# Reading a minibinder's interface with SecB, edit by edit

The target is the preprotein translocase subunit SecB from Eubacteriales.

Target sequence: MKKQVVAHKVQLLDVFIEKINCQRVADFQSGIPYDVVFSVKAKTINNNLAYGYFRIKILFDKEPKIFNLDITVRGEFKCEKTTNRTELKRFVEQQGLPLLLPWARQAVASLTLSMGLPPLLLPLIDVFATIRSNEPVKEESKGSKG

Starting minibinder: NNPSLPNIFFMKGDIPDETLKRFVELLASLSPEAKKVVEEAEKKGADLEEILVKAQKKVMKSSPEVKRKYKEVEKELRKVGGIFLGPEDSQQ

Structure prediction before any mutation:
Amino acid sequence: MKKQVVAHKVQLLDVFIEKINCQRVADFQSGIPYDVVFSVKAKTINNNLAYGYFRIKILFDKEPKIFNLDITVRGEFKCEKTTNRTELKRFVEQQGLPLLLPWARQAVASLTLSMGLPPLLLPLIDVFATIRSNEPVKEESKGSKG
Amino acid sequence: NNPSLPNIFFMKGDIPDETLKRFVELLASLSPEAKKVVEEAEKKGADLEEILVKAQKKVMKSSPEVKRKYKEVEKELRKVGGIFLGPEDSQQ
Repeated sequence: MKKQVVAHKVQLLDVFIEKINCQRVADFQSGIPYDVVFSVKAKTINNNLAYGYFRIKILFDKEPKIFNLDITVRGEFKCEKTTNRTELKRFVEQQGLPLLLPWARQAVASLTLSMGLPPLLLPLIDVFATIRSNEPVKEESKGSKG
Repeated sequence: NNPSLPNIFFMKGDIPDETLKRFVELLASLSPEAKKVVEEAEKKGADLEEILVKAQKKVMKSSPEVKRKYKEVEKELRKVGGIFLGPEDSQQ
């Protein structure tokens, strides 16, 4: 069986951090629980070009709140072969997480380290399971009483 | 001491601010405690996504009756691309 690398028709051409909002609030204390909020948004420009926006935010519910961190990464997704906007949007919404998360992961670790904190290493995420669990239910809502 | 995994909240697509506000209001209506959490977050200037997350967490740790009402809100939220993904959501 022959294996080789096959390039996807949609390519990620340009990635950078568009926005960082970061503030150290308190000295480090171990064991303080936090939550991660992330989102992927797609902005289609035409049939061949879309921007993906990956946002990650770290939230502390309890005192002390060690830091505030809110980062947006933008990726440029381009398809030289014509596709439609709906298909391109879906691709970005599905693949923006695995493709853009590494940039956010690096930024989170670097920024926490720069704030004099242990580098925060985001937990490993099962990307495929996460994408599947976020798919809309295909079954129609009948709207009537069950 | 086991480090606990964070709760992960994922939002897919462009959810309009009006839609986020509507879900925040729905969550706040489910219990006095959720309403208080929403009001406190608003006073601190939190954005709509943060307010939504805080309200969801409060409701999910509430009585079985409130959790039951939350399931209907969760179904509607999933339709617009908002999902709560927590490691504490058990594999029951």

All structures and binding effects described here come from computed models of the complex, not from measurements.

## The binder's first strand

The first variant carries Lys12→Thr, and it is predicted to bind far more strongly than the starting design. At the end of the binder's first strand, Lys12 rests against the target's Glu93. Threonine instead hydrogen-bonds to the backbone of Glu93 and touches target Asn134. A short polar side chain may simply fit this spot better than a long, flexible one. This variant becomes the template, the best design so far and the one on which further edits are made.

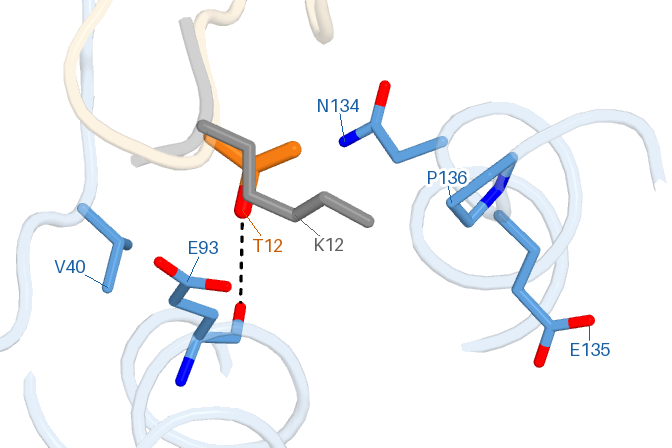
Lys12→Thr, with the old side chain in gray, the new one in orange and target residues, including Glu93 and Asn134, in blue. Only one of the repeated predictions is pictured each time, with dashes for its possible hydrogen bonds; some don't hold up in repeat predictions, and the text doesn't count them.

## The third helix and the loops facing the target

The Asp47→Glu/Val53→Leu variant is expected to bind more avidly than the template. In the loop before the binder's third helix, Asp47 forms a salt bridge with the target's Lys57, and the longer glutamate reaches target Arg55 as well. Within the helix, Leu53 keeps valine's contact with target Asp35 but loses the one with Leu59. Better charge pairing is a plausible cause, though neither edit is tested alone. Both are carried forward.

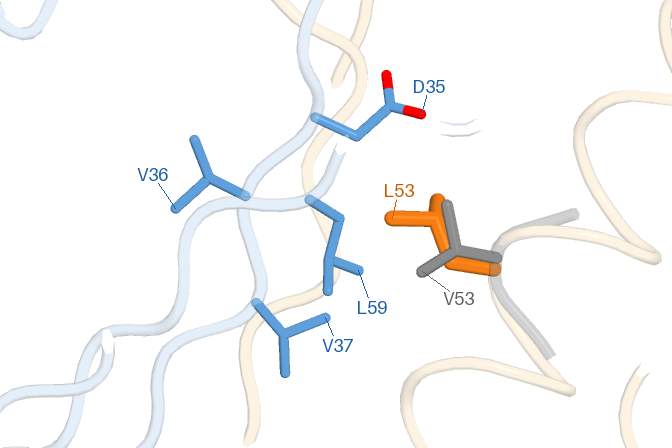
Val53→Leu beside target Asp35, Val37 and Leu59.

When Pro6→Asp is modeled, the complex is destabilized. In the binder's N-terminal loop, proline nestles among the target's Tyr34, Asp35, Val36 and Pro123. Aspartate trades that packing for a backbone hydrogen bond to Tyr34 and brings a negative charge close to Asp35. Binder residues 3 and 4 pick up new contacts, but apparently not enough to compensate, so Pro6 stays.

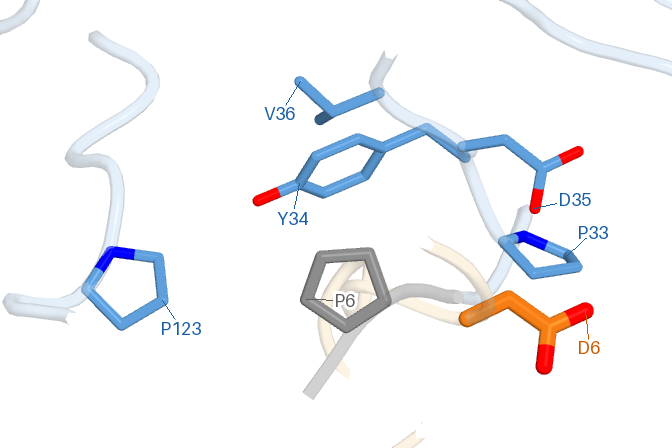
Pro6→Asp among target Tyr34, Asp35, Val36 and Pro123.

For Lys57→Arg/Lys79→Met, the prediction is reduced affinity. The binder's Lys57, on the third helix, forms salt bridges with target Asp35 and Asp61. Arginine preserves them but leans on Asp61 instead of Asp35. On the fourth helix, Lys79 has no lasting contact, and methionine only grazes target Pro136. These small changes do not clearly explain the loss, and neither edit is kept.

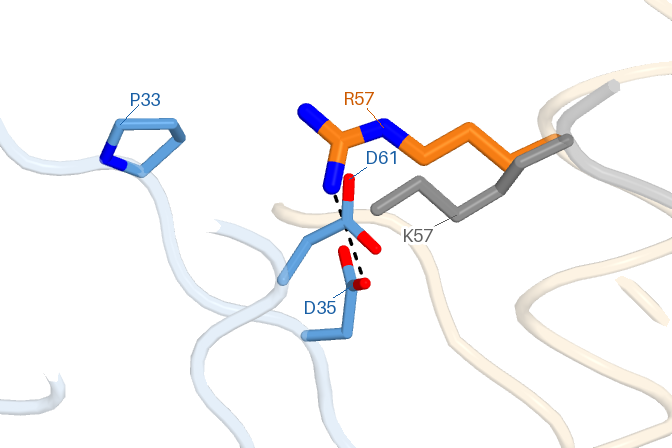
The binder's Lys57→Arg near target Pro33, Asp35 and Asp61.

## Around the target's Val37 and Asp35

With Phe9→Val/Thr12→Asn, the predicted association seems to hold. Binder residue 9 pairs with target Val36 and Phe38 through backbone hydrogen bonds, as neighboring strands do in a sheet. Valine keeps this pairing and, like phenylalanine, touches target Val37. Asn12 retains the hydrogen bond to the backbone of target Glu93 and lies against Glu93 and Asn134. The main interactions survive, but with no gain the template stays as it is.

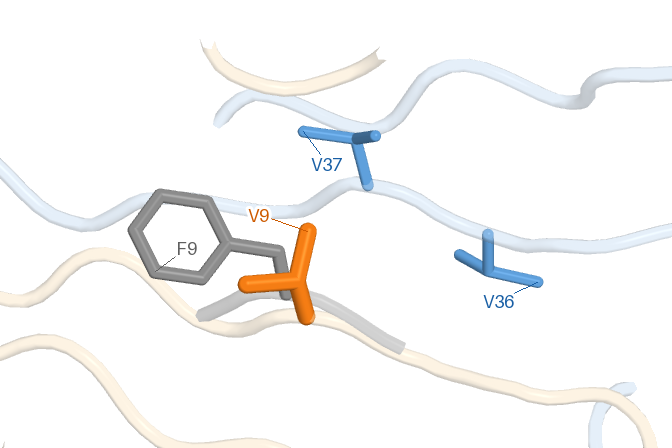
Phe9→Val opposite target Val36 and Val37.

Assessed for binding, the Glu49→Tyr variant is predicted to be weaker than the template. Glu49, on the binder's third helix, sits against target Val37. Tyrosine keeps that contact, extends to the target's Arg55 and Lys57, and hydrogen-bonds to Arg55. The edit also removes a negative charge beside these basic residues, which may cost more than the added packing returns. Glu49 is retained.

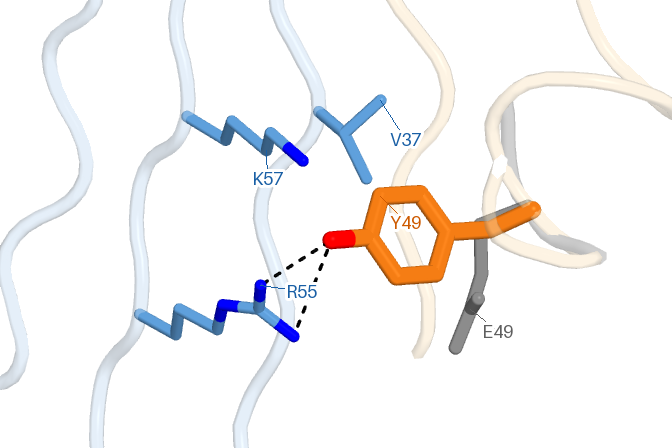
Glu49→Tyr with the target's Val37, Arg55 and Lys57.

The Asn7→Asp variant is expected to bind less avidly than the template. Just ahead of the binder's first strand, Asn7 uses its backbone to hydrogen-bond with target Asp35 and Val36, and its side chain also bonds to Asp35. Aspartate keeps the backbone interactions but replaces a hydrogen-bond donor with a negative charge. Repulsion from Asp35 is the likely penalty, and the edit is dropped.

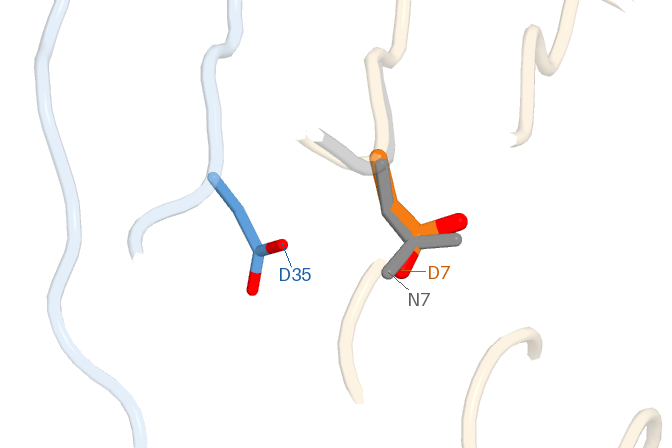
Asn7→Asp next to target Asp35.

Modeling Asn7→His leaves the stability of the complex about unchanged. Histidine also loses the side-chain hydrogen bond to target Asp35 while keeping the backbone bonds, but it brings no negative charge. This suggests that the side-chain bond is dispensable and that aspartate's problem is mainly its charge. The template keeps Asn7.

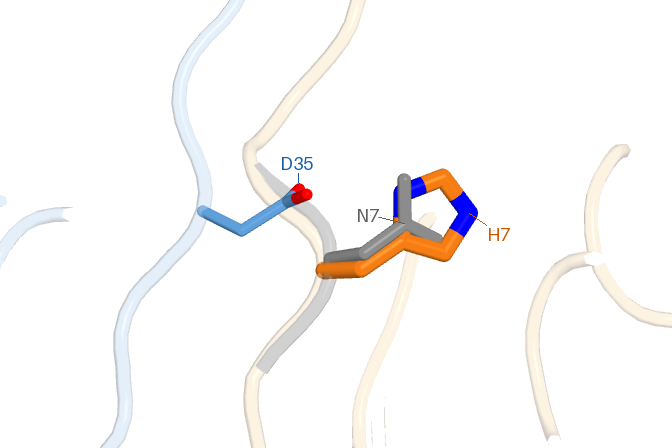
Asn7→His next to target Asp35.

## Along the paired strands

Gly13→Asn is predicted to reduce affinity. Just past the binder's first strand, Gly13 makes a backbone hydrogen bond with target Val40. Asparagine loses it and touches target Glu93 as the binder shifts position. Binder Asp14 now meets target Lys41, but Phe10 loses contact with target Val40, and Thr12 loses its bond to Glu93. Glycine's small size and backbone freedom probably let the chains come close here, and it stays.

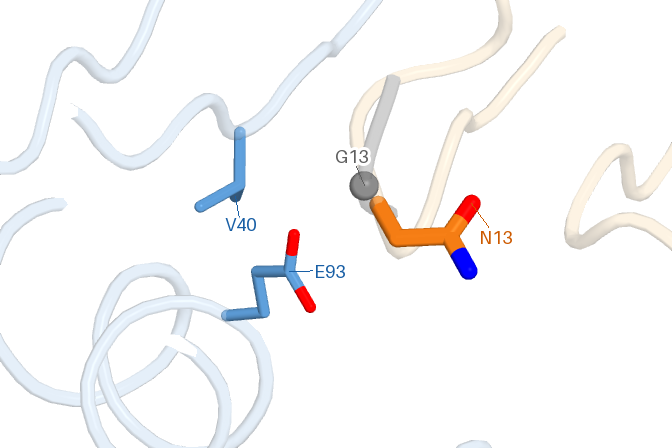
Gly13→Asn with target Val40 and Glu93.

With Phe10→Ile/Ser63→Asn, the modeled association appears to hold steady. On the binder's first strand, Phe10 contacts the target's Phe38, Ser39, Val40 and Leu97. Isoleucine keeps only Phe38 and Leu97, while binder loop residue 63 has no stable contact in either form. A smaller hydrophobic side chain seems adequate at position 10, but the pair offers no advantage and is not adopted.

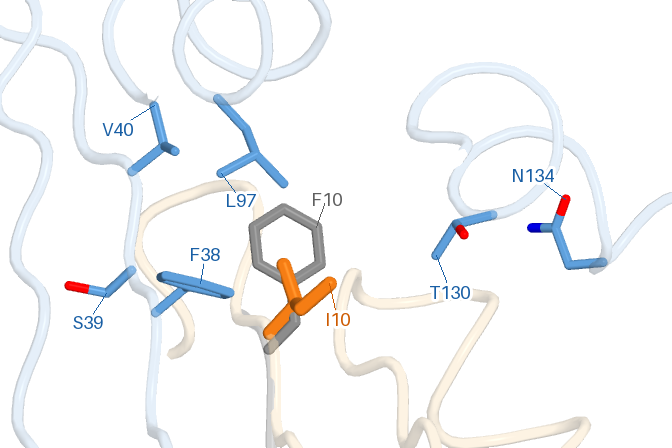
Phe10→Ile facing target Phe38, Ser39, Val40 and Leu97.

The Ser4→Pro/Phe9→Leu/Ser90→Leu variant is computed to bind more strongly than the template. The serines, in loops near either end of the binder, have no steady partners. In their place, Pro4 brushes target Ile32 and Tyr34, and Leu90 settles against target Ile125. Leu9 maintains the backbone pairing, though it loses the contact with target Val37. New nonpolar contacts at the ends may help, but the binder also shifts, and no single edit can take the credit. All three enter the template.

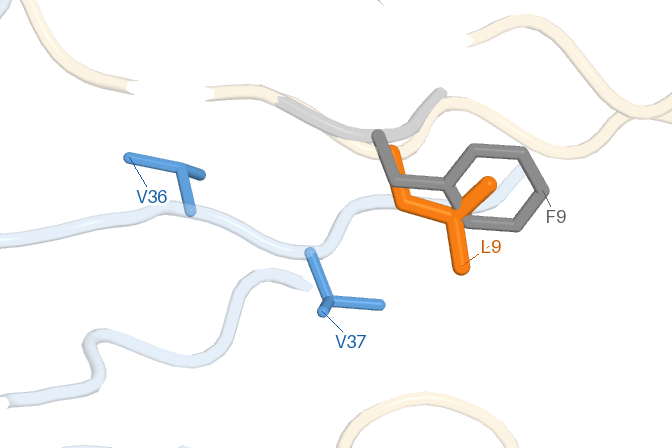
Phe9→Leu opposite target Val36 and Val37.

The Phe10→Trp/Arg78→Lys variant is expected to bind about as well as the new template. There, binder Phe10 touches target Phe38, Val40, Leu97 and Ile131, whereas tryptophan lies against Leu97, Val127 and Thr130. On the binder's fourth helix, Arg78 only skims target Glu135, while lysine hydrogen-bonds to Asn134. From this variant alone, the edits could each be neutral or could cancel out. Neither is kept.

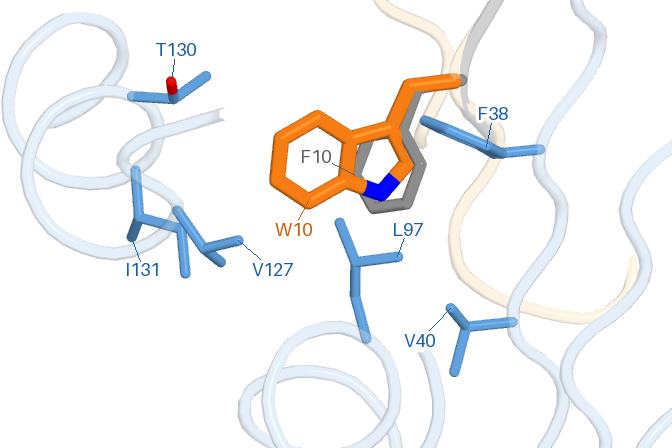
Phe10→Trp amid target Phe38, Leu97, Val127, Thr130 and Ile131.

When Met11→Phe/Glu47→Asp is modeled, the complex becomes less stable. On the binder's first strand, phenylalanine reproduces methionine's backbone bonds to target Phe38 and Val40 and its contact with Ser39. Binder Asp47 still pairs with the target's Arg55 and Lys57, and it even avoids glutamate's close approach to target Asp70. The contacts do not account for this loss. Met11 and Glu47 remain.

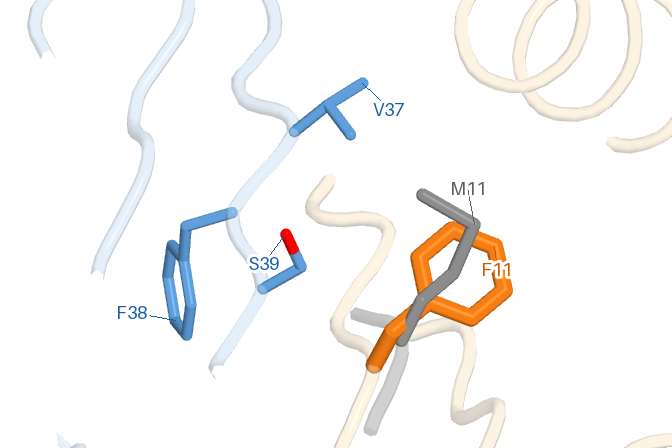
Met11→Phe alongside target Val37, Phe38 and Ser39.

On its own, Phe10→Trp is predicted to lower affinity. The larger ring keeps target Phe38, Leu97 and Ile131, adds Val127 and Thr130, and loses Val40. Touching more of the target need not mean fitting it better, and tryptophan may be too bulky here. Since the same edit is neutral alongside Arg78→Lys, that lysine probably offsets its cost. The template is unchanged.

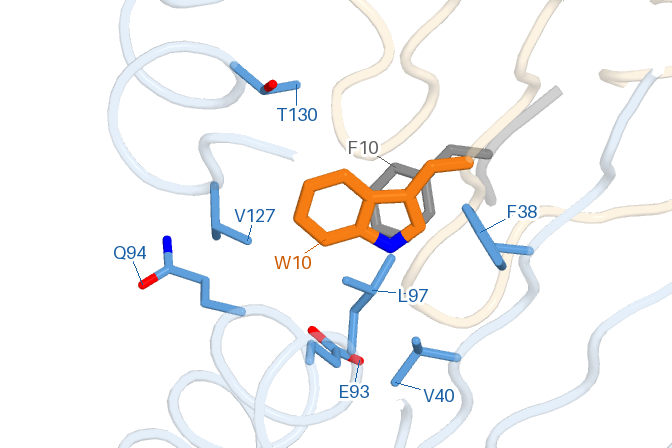
Phe10→Trp with target Phe38, Val40, Leu97, Val127 and Thr130.

## The binder's strands and third helix

With Ile8→Glu/Lys54→Arg, the predicted association deteriorates sharply. Ile8, on the binder's first strand, lies against target Phe38. Glutamate abandons that contact, and the strand pairing slips: residue 8 takes over Asn7's backbone bonds to target Asp35 and Val36, while Asn7 moves to target Tyr34. On the third helix, Arg54 loses lysine's salt bridge to target Asp61 and makes only glancing contacts. A charge at a hydrophobic position could explain the slip, but either edit may contribute to the loss. Both are discarded.

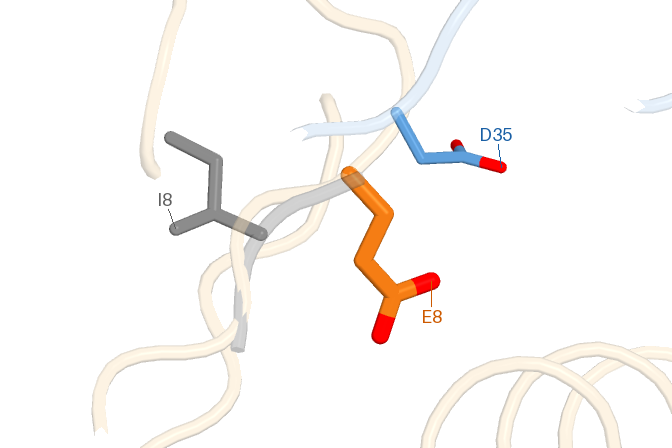
Ile8→Glu near target Asp35, with the old binder laid onto the new pose.

The Leu9→Met/Glu50→Lys variant is predicted to bind far less strongly than the template. In the template, binder Leu9 pairs with target Val36 and Phe38, and Glu50, on the third helix, touches target Leu59. The variant cannot be placed reliably on the target, so there are no new contacts to interpret. Position 9 has accommodated several hydrophobic residues, which casts suspicion on the charge reversal near the target's Arg55 and Lys57, without proving it responsible. Neither edit is carried forward.

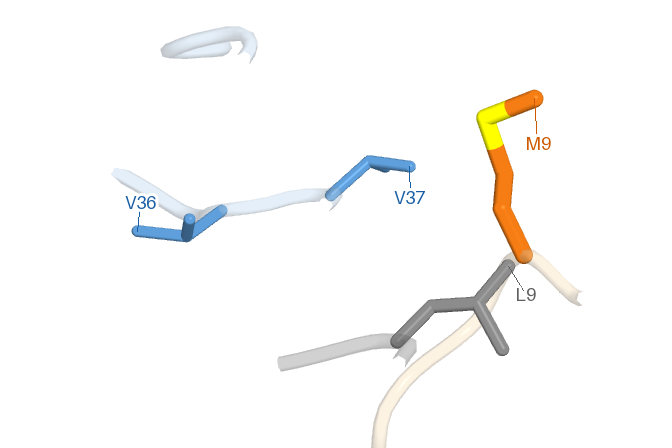
Leu9→Met by target Val36 and Val37, with the variant laid onto the template's pose.

The Phe10→Ile/Gly82→Ile variant is predicted to bind more avidly than the template. Ile10 holds on to target Phe38 and Leu97 while giving up Val40 and Ile131. Residue 82, on the binder's second strand, has no persistent target contact before or after. Elsewhere, binder Leu9 gains a contact with target Val37, and binder Glu49 forms a salt bridge with target Arg55. Isoleucine favors strand structure much more than glycine does, so Ile82 might steady the binder. However, the earlier neutral result for Ile10 involves a different template and partner edit, so the effects cannot be separated. Both edits are kept.

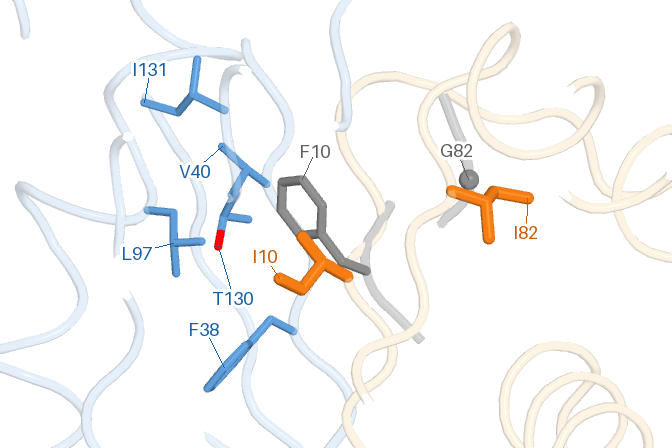
Phe10→Ile/Gly82→Ile with target Phe38, Val40, Leu97, Thr130 and Ile131.

## The whole interface

This last variant is the best overall, with far stronger predicted binding than the starting design. It carries Ser4→Pro/Phe9→Leu/Phe10→Ile/Lys12→Thr/Asp47→Glu/Val53→Leu/Gly82→Ile/Ser90→Leu.

Final sequence: NNPPLPNILIMTGDIPDETLKRFVELLASLSPEAKKVVEEAEKKGAELEEILLKAQKKVMKSSPEVKRKYKEVEKELRKVGIIFLGPEDLQQ

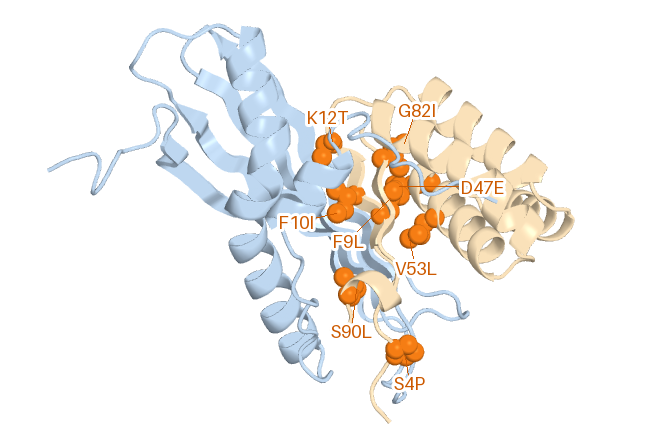
The final complex, with the target in pale blue, the binder in pale orange and the side chains that differ from the start as orange spheres.

The predictions favor a binder whose residues 7 to 13 pair, backbone to backbone, with the target strand from Val36 to Val40. Along this stretch, they favor isoleucine at 8 against target Phe38, a hydrophobic residue at 9, and a moderately sized hydrophobic residue at 10 against target Phe38 and Leu97. Proline at 6 and glycine at 13 frame the strand. Position 12 does better short and polar, perhaps for reasons of fit, since Thr12's hydrogen bond does not persist in the final design.

Around the third helix, the favored designs complement the target's charges. Binder Glu47 and Glu49 meet the basic patch of target Arg55 and Lys57, while binder Lys54 and Lys57 meet the acidic patch of target Asp35 and Asp61. The binder's nonpolar Pro4, Leu53, Ile82 and Leu90 each accompany a predicted gain, though only in combination with other edits.

The predictions argue against aspartate at binder positions 6 and 7, tryptophan alone at 10, asparagine at 13 and tyrosine at 49. On the less direct evidence of paired edits, they also disfavor a negative charge at 8 and a positive one at 50.